# Editing a minibinder against a DUF2378 family protein

The target was a DUF2378 family protein from Myxococcia, possibly a single domain of it: MAIVDANRFPTVARYLEVHRGRLDRYPQCQGKGGLLRDVVEEQLLAEVMDVLPPEVAELLKNPPPVNVWTSEMLMEVVFQAVGDLHFRTAAEAEEWVYTHDLARFQGKLYRLLMVVMSPIAVLRTVGKRWEAFHRGTTLDVQAEKNRALGFLRFPEWLYLPESKINMCGSFRAALAAGGAKQTAVRLIEVTSTQHVYEAIWN

The starting binder was a 71-residue helical miniprotein: SEEATEAEVAEIIQMLFGTEDSRREIMKKMIAVDKKLALRFLDAIVNSDNPDYSPTLKKVAKEVAEEARAQ

Here is the predicted structure of the unmutated complex.
Amino acid sequence: MAIVDANRFPTVARYLEVHRGRLDRYPQCQGKGGLLRDVVEEQLLAEVMDVLPPEVAELLKNPPPVNVWTSEMLMEVVFQAVGDLHFRTAAEAEEWVYTHDLARFQGKLYRLLMVVMSPIAVLRTVGKRWEAFHRGTTLDVQAEKNRALGFLRFPEWLYLPESKINMCGSFRAALAAGGAKQTAVRLIEVTSTQHVYEAIWN
Amino acid sequence: SEEATEAEVAEIIQMLFGTEDSRREIMKKMIAVDKKLALRFLDAIVNSDNPDYSPTLKKVAKEVAEEARAQ
Repeated sequence: MAIVDANRFPTVARYLEVHRGRLDRYPQCQGKGGLLRDVVEEQLLAEVMDVLPPEVAELLKNPPPVNVWTSEMLMEVVFQAVGDLHFRTAAEAEEWVYTHDLARFQGKLYRLLMVVMSPIAVLRTVGKRWEAFHRGTTLDVQAEKNRALGFLRFPEWLYLPESKINMCGSFRAALAAGGAKQTAVRLIEVTSTQHVYEAIWN
Repeated sequence: SEEATEAEVAEIIQMLFGTEDSRREIMKKMIAVDKKLALRFLDAIVNSDNPDYSPTLKKVAKEVAEEARAQ
């Protein structure tokens, strides 16, 4: 039964409580190792690996190659631990995600792609990006002129609303890469199997 | 680095699956805008050992790259 210090890692502790200490649920839900790149390269959890659940510690010590599928539950605990350790608020975490994702979208190859894709396709890049890195979960994007809804669907409580690192920063980064101004993204609906994100921009 | 990272290539490939345009047409457009960078991207697909890249995807990338080099 996995345990963490709830004072240091309150979100991870809640996640373990919700899942009764089991991190092997939903083996069909996987993400690619590339999702962990920034956490590993910036060593965000390097000094706390041994106080995290053993499965999570092993993942951090032996990170999967960027294109290898691994457990989505374990990766979610990694991001919850980063959120608990490094960010006081969800807004701080959102800005961290936004900055890192935006920098990737401004690389030469991404910019070449954005030039040749239709404008409406740019608005859907977050959904396409989800499919590139996740399976067993879905993200459907419904876009209007200045507003979009993102419907993230998953098995029961795979994602918690308390997690500071979520899709808000990624949606903002994609919109900014596509030229949108004054972007705002918020989580507007939470159920045990769905989060709904609302993005608005000018 | 001068080459696209493996992760960047993989993400871009998955984004192409959902477009209205065919992957061949997008690759040709990329060639038209920046031939050198587009060819590195196509070569990365062809030479990849990523199991998510189908033989059909590699075949299309190879054909577009060969056509571009012949011009």

The site was mostly helical. The target's L109, Y110, L112, L113, V115 and V116 formed a hydrophobic patch, with A132, F133 and the basic R104 and R129 nearby. The binder laid its first helix across this surface and reached toward the target's V66 and N67 loop, while its second and third helices covered the region around L112.

All structures and changes in binding described here were computed, not measured. Each variant was built on the baseline, meaning the best design up to that point, and compared with it.

## Q14D

The binder's Q14, in the first helix, rested against the target's A132. Replacing it with aspartate was predicted to be severely damaging, and the baseline stayed.

The variant had no reliable pose, so there were no new contacts to read. Aspartate is a poor helix former and may have brought a negative charge near the target's E131, but both explanations are guesses.

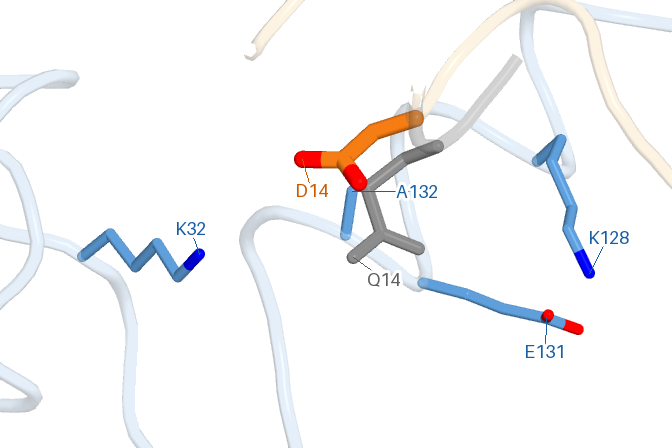
Q14D beside the target's K32, K128, E131 and A132, with the old side chain in gray, the new one in orange and target residues in blue. Each close-up shows one of several predicted models, with close polar atoms joined by dashes; a bond that most other predictions lack is treated as absent in the text.

## E6K and I26V

In the binder's first helix, E6 hydrogen-bonded to the target's N67. In the second, I26 only grazed the target's L113 and V116. Changing them to lysine and valine was predicted to be tolerated, with no real gain, and neither change was kept.

The pose shifted, placing K6 against the target's L109, while V26 remained marginal. The binder's E8 gained a salt bridge to R104 and took over the hydrogen bond to Y110 from E11. The bond to N67 thus seemed replaceable.

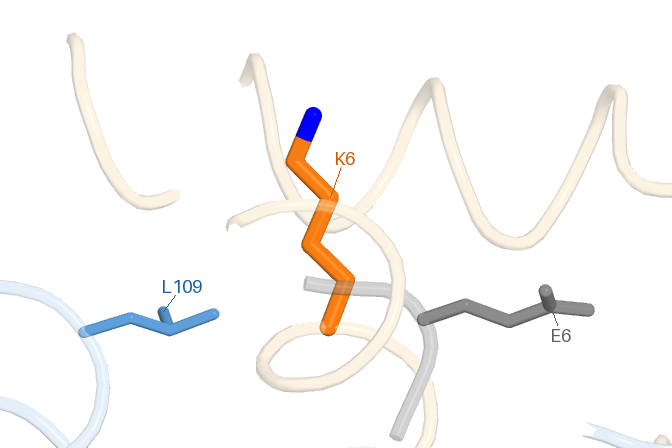
E6K near the target's L109, with the old binder laid onto the new pose.

## Q14Y, A38W and D52E

This variant changed the binder's Q14, which touched the target's A132; A38, in the third helix at the edge of L112; and the loop residue D52, which formed a salt bridge with K32 and a hydrogen bond with W69. It scored far below the baseline and was dropped.

No dependable pose emerged. Tryptophan may have been too bulky for an alanine's place, but any of the changes could have been responsible.

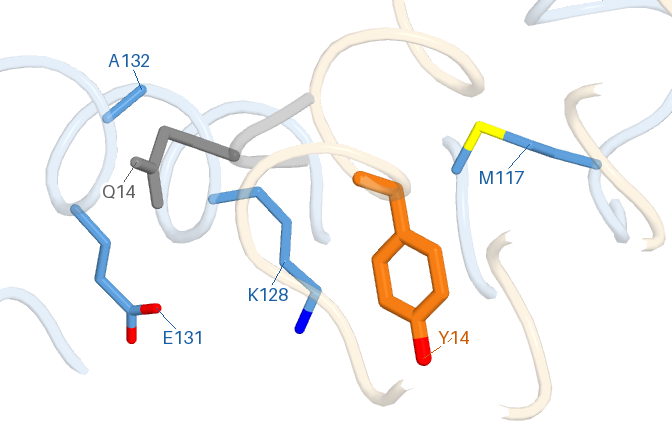
Q14Y, laid onto the earlier design's pose, near the target's M117, K128, E131 and A132.

## A4N and E6Q

The binder's A4 lay against the target's L109, and E6 still held its bond to N67. Asparagine and glutamine at these positions came out level in the prediction, so the baseline was unchanged.

The binder shifted again. N4 met the target's F133, Q6 moved onto L109, and the binder's T5 and V9 joined it there, while E11 lost Y110. The first helix apparently had more than one comparable way to sit.

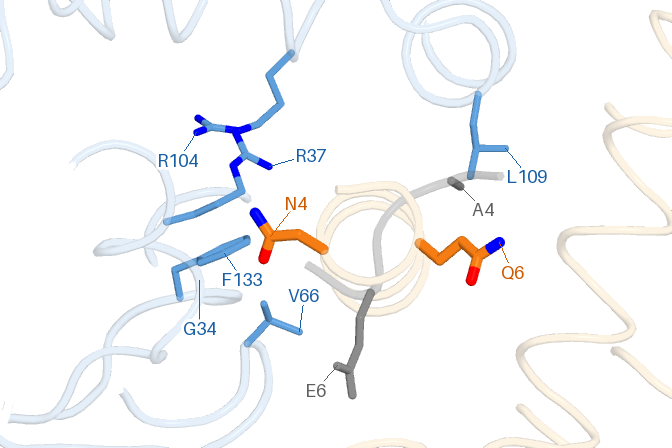
A4N and E6Q near the target's R37, V66, R104, L109 and F133, with the old binder laid onto the new pose.

## M15K

The binder's M15, in the first helix, was in contact with the target's L113 and T125. Lysine here was predicted to be advantageous, and this variant became the baseline.

In a shifted pose, K15 lay along the target's K128 and E131. The binder's T5 settled onto L109 and Y110, S1 hydrogen-bonded to R37, and E6 left N67. Lysine's long stem and charged tip probably suited this polar edge, although no salt bridge with E131 appeared and the shift itself may have supplied the gain.

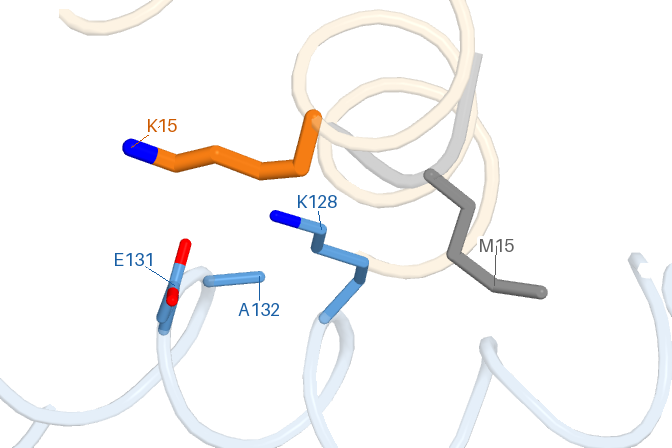
M15K beside the target's K128, E131 and A132, with the old binder laid onto the new pose.

## N50Y

N50 sat in a binder loop and only brushed the target's N67. A tyrosine there was predicted to be very harmful and was discarded.

The complex could no longer be modelled with confidence, and so slight a contact does not explain why. Asparagine often supports turns, so the loop's own shape may have suffered.

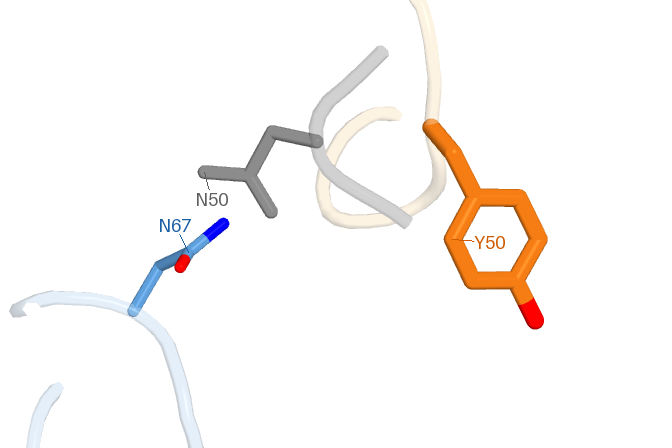
N50Y, laid onto the earlier design's pose, near the target's N67.

## L16M

The binder's L16, in the first helix, touched the target's M117, R124 and K128. With methionine in its place, the variant came out ahead in the prediction and was carried forward.

M16 kept M117 and reached T125, while the bond from the binder's S1 to R37 disappeared. An unbranched, flexible side chain may have fitted this spot more easily than leucine did.

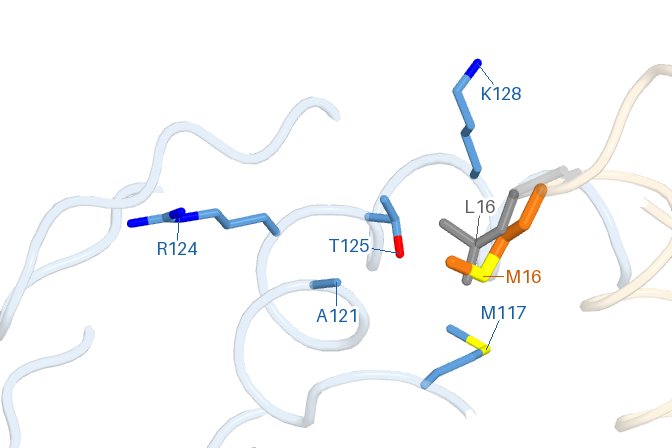
L16M among the target's M117, A121, R124, T125 and K128.

## A7Y

In the current pose, the binder's A7 had no consistent contact with the target. Changing it to tyrosine was predicted to be helpful, giving a new baseline.

Y7 reached the target's K32, V66, N67 and F133, and hydrogen-bonded to K32. It likely filled space that alanine had left empty, offering a ring to the hydrophobic neighbors and a polar group to the lysine.

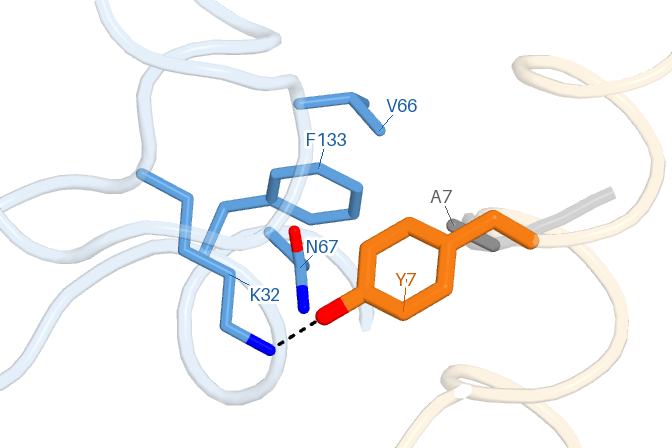
A7Y with the target's K32, V66, N67 and F133.

## E8A

By now the binder's E8 formed salt bridges with the target's R37, R104 and R129, hydrogen-bonded to Y110, and lay against Y110 and F133. Trimming it to alanine put the variant far behind in the prediction, so the glutamate stayed.

A8 still touched both aromatic rings, but the salt bridges and hydrogen bond were gone. The binder's E11 also lost a salt bridge to K32. The size of the drop suggested that this arginine cluster needed a negative partner, and that hydrophobic contact could not substitute.

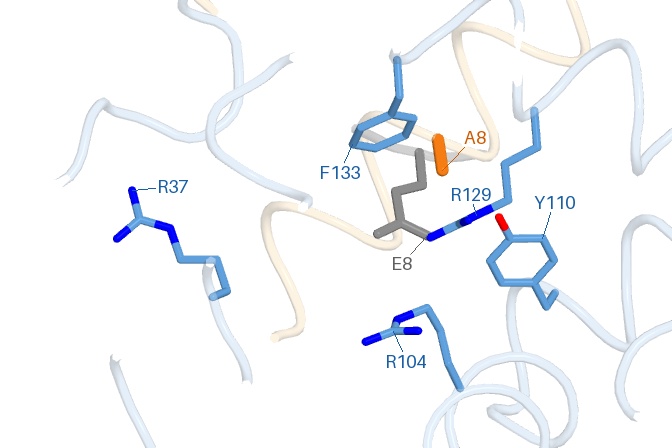
E8A among the target's R37, R104, Y110, R129 and F133.

## T5E and E11L

The binder's T5 rested on the target's L109 and Y110, while E11 paired with K32 and touched A132. Glutamate at 5 and leucine at 11 together scored above the baseline, and both were kept.

E5 added contact with the target's G107 and hydrogen-bonded to the backbone of K108, L109 and Y110. Those residues begin a helix, where exposed amide groups are natural partners for a carboxylate. L11 gave up the salt bridge but covered the nonpolar A132 and F133. Either change could have helped, and neither was tested alone.

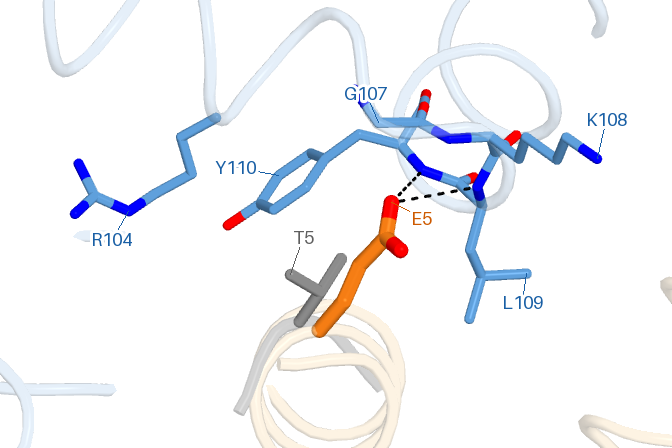
T5E beside the target's R104, G107, K108, L109 and Y110.

## A4E, E6Q and I26F

The binder's A4 was just within reach of the target's R37, E6 lay on L109, and I26 touched V116. The combination of glutamate, glutamine and phenylalanine was predicted to be advantageous and became the baseline.

E4 formed a salt bridge with R37, Q6 stayed on L109, and F26 spread over L113, V116 and M117. The binder's I12 regained contact with L113, though M30 lost V116. Broader coverage of the hydrophobic patch was a plausible source of the gain, but the changes could not be separated.

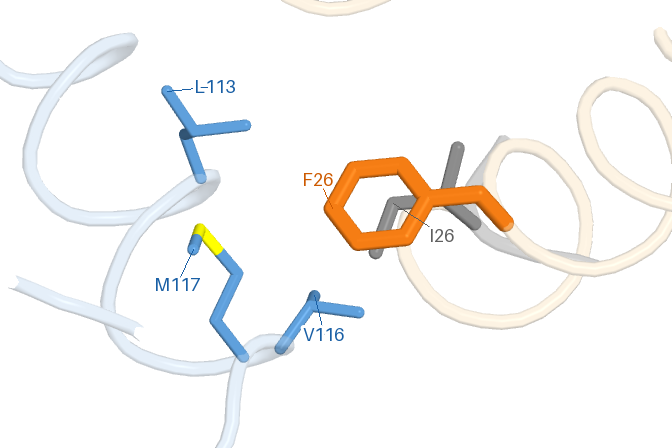
I26F against the target's L113, V116 and M117.

## V9L

The binder's V9 nestled among the target's L109, Y110 and L113. Leucine at this position scored below the baseline and was not kept.

L9 retained L109 and Y110 but lost L113, as did the binder's I12. Leucine branches farther from the backbone than valine, so the likely problem was shape.

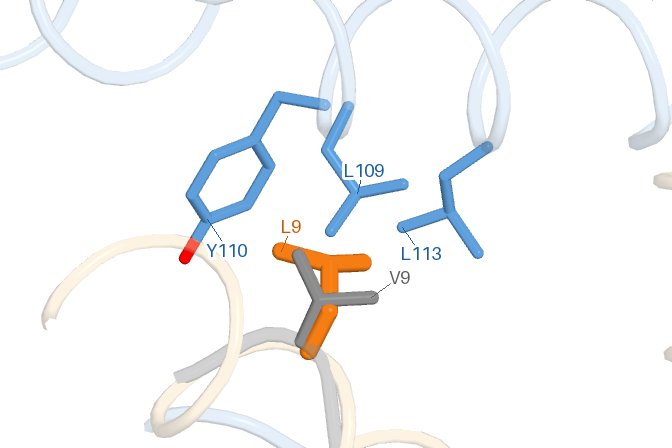
V9L with the target's L109, Y110 and L113.

## L11H, I13V and M30I

The binder's L11 touched the target's A132, I13 skimmed L113, and M30, in the second helix, lay on L112. Histidine, valine and isoleucine at these positions were predicted to be harmful as a set, leaving the baseline in place.

H11 touched E131 and hydrogen-bonded to the backbone of A132, V13 stayed peripheral, and I30 added V116. However, the binder's E8 lost its salt bridge to R104, and E4 and Y7 lost some packing. Those losses may have outweighed the additions, though no single change could be blamed.

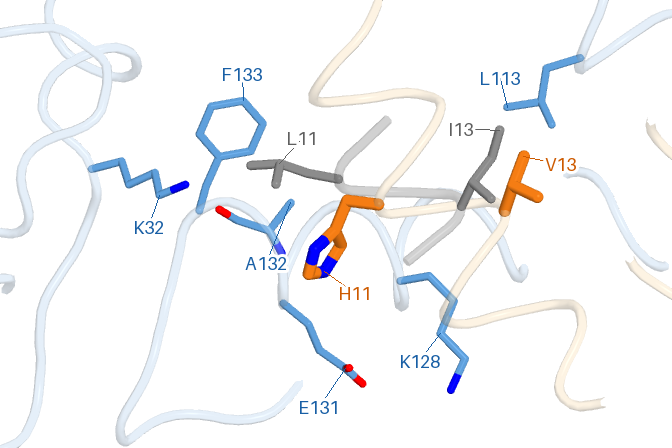
L11H and I13V near the target's K32, L113, E131, A132 and F133.

## E4K and V9I

The binder's E4 was paired with the target's R37, and V9 touched L109, Y110 and L113. Reversing the charge at 4 while placing isoleucine at 9 was predicted to be harmless. It offered no advantage and was not adopted.

K4 still lay against R37 despite the like charge, hinting that the salt bridge mattered little. I9 kept valine's partners, perhaps because it shares valine's branching near the backbone. The binder's I12 lost L113 here too, so that loss alone probably did not explain the V9L result.

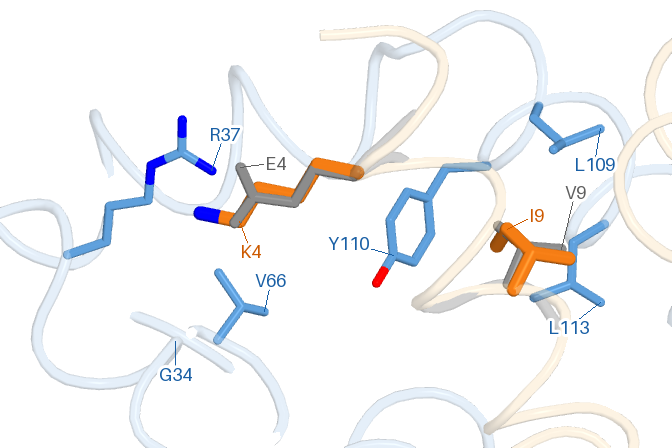
E4K and V9I near the target's R37, V66, L109, Y110 and L113.

## E4Y

The binder's E4, still salt-bridged to the target's R37, was next changed to tyrosine. The variant scored about even with the baseline, which was retained.

Y4 lay against the target's G34, R37 and V66, and the binder's L11 picked up F133. New packing may have offset the lost charge pair, or this position may simply have contributed little.

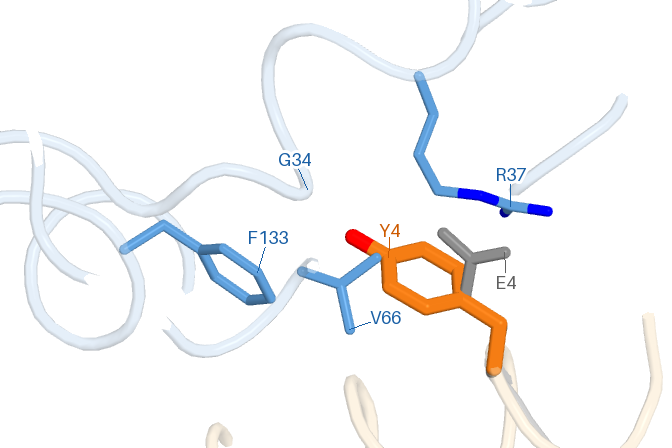
E4Y with the target's G34, R37, V66 and F133.

## The final design

The best design carried A4E, T5E, E6Q, A7Y, E11L, M15K, L16M and I26F. It scored far above the start in the prediction, with a confidently modelled interface.

Its sequence was: SEEEEQYEVALIIQKMFGTEDSRREFMKKMIAVDKKLALRFLDAIVNSDNPDYSPTLKKVAKEVAEEARAQ

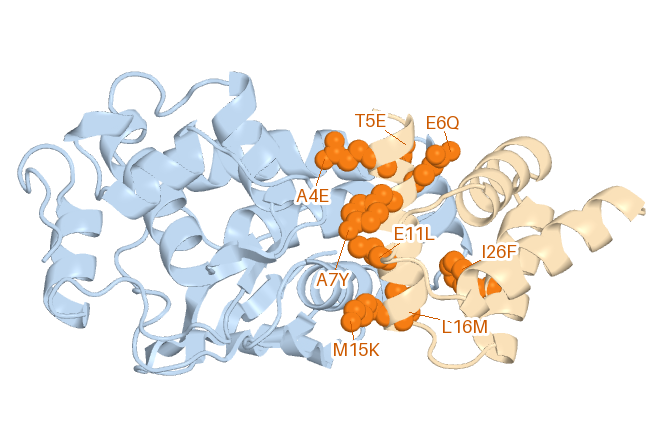
The whole final complex, with the target in pale blue, the binder in pale orange and side chains that differ from the start as orange spheres.

## What this target wants from a binder

The predictions favored a first helix with well-placed polar anchors. The clearest was the binder's E8, facing the target's R104, R129 and Y110. Tyrosine at 7 filled the space by K32, V66 and F133, and lysine at 15 suited the edge at K128 and E131. Glutamate at 5 capped the target's helix and leucine at 11 covered A132, though these were supported only as a pair.

The hydrophobic patch called for nonpolar side chains of suitable shape: valine or isoleucine at binder position 9, and methionine at 16. The binder's I12, F26, M30, V33, L37 and F41 completed the cover in the model, and D52 paired with the target's K32, but none was tested alone. Positions 4 and 6 appeared permissive.

The predictions argued against alanine at 8, leucine at 9, aspartate at 14 and tyrosine at 50, and against the combinations Q14Y/A38W/D52E and L11H/I13V/M30I. They also suggested caution with lightly touching residues such as the binder's Q14 and N50, where a single change was enough to unsettle the modelled complex.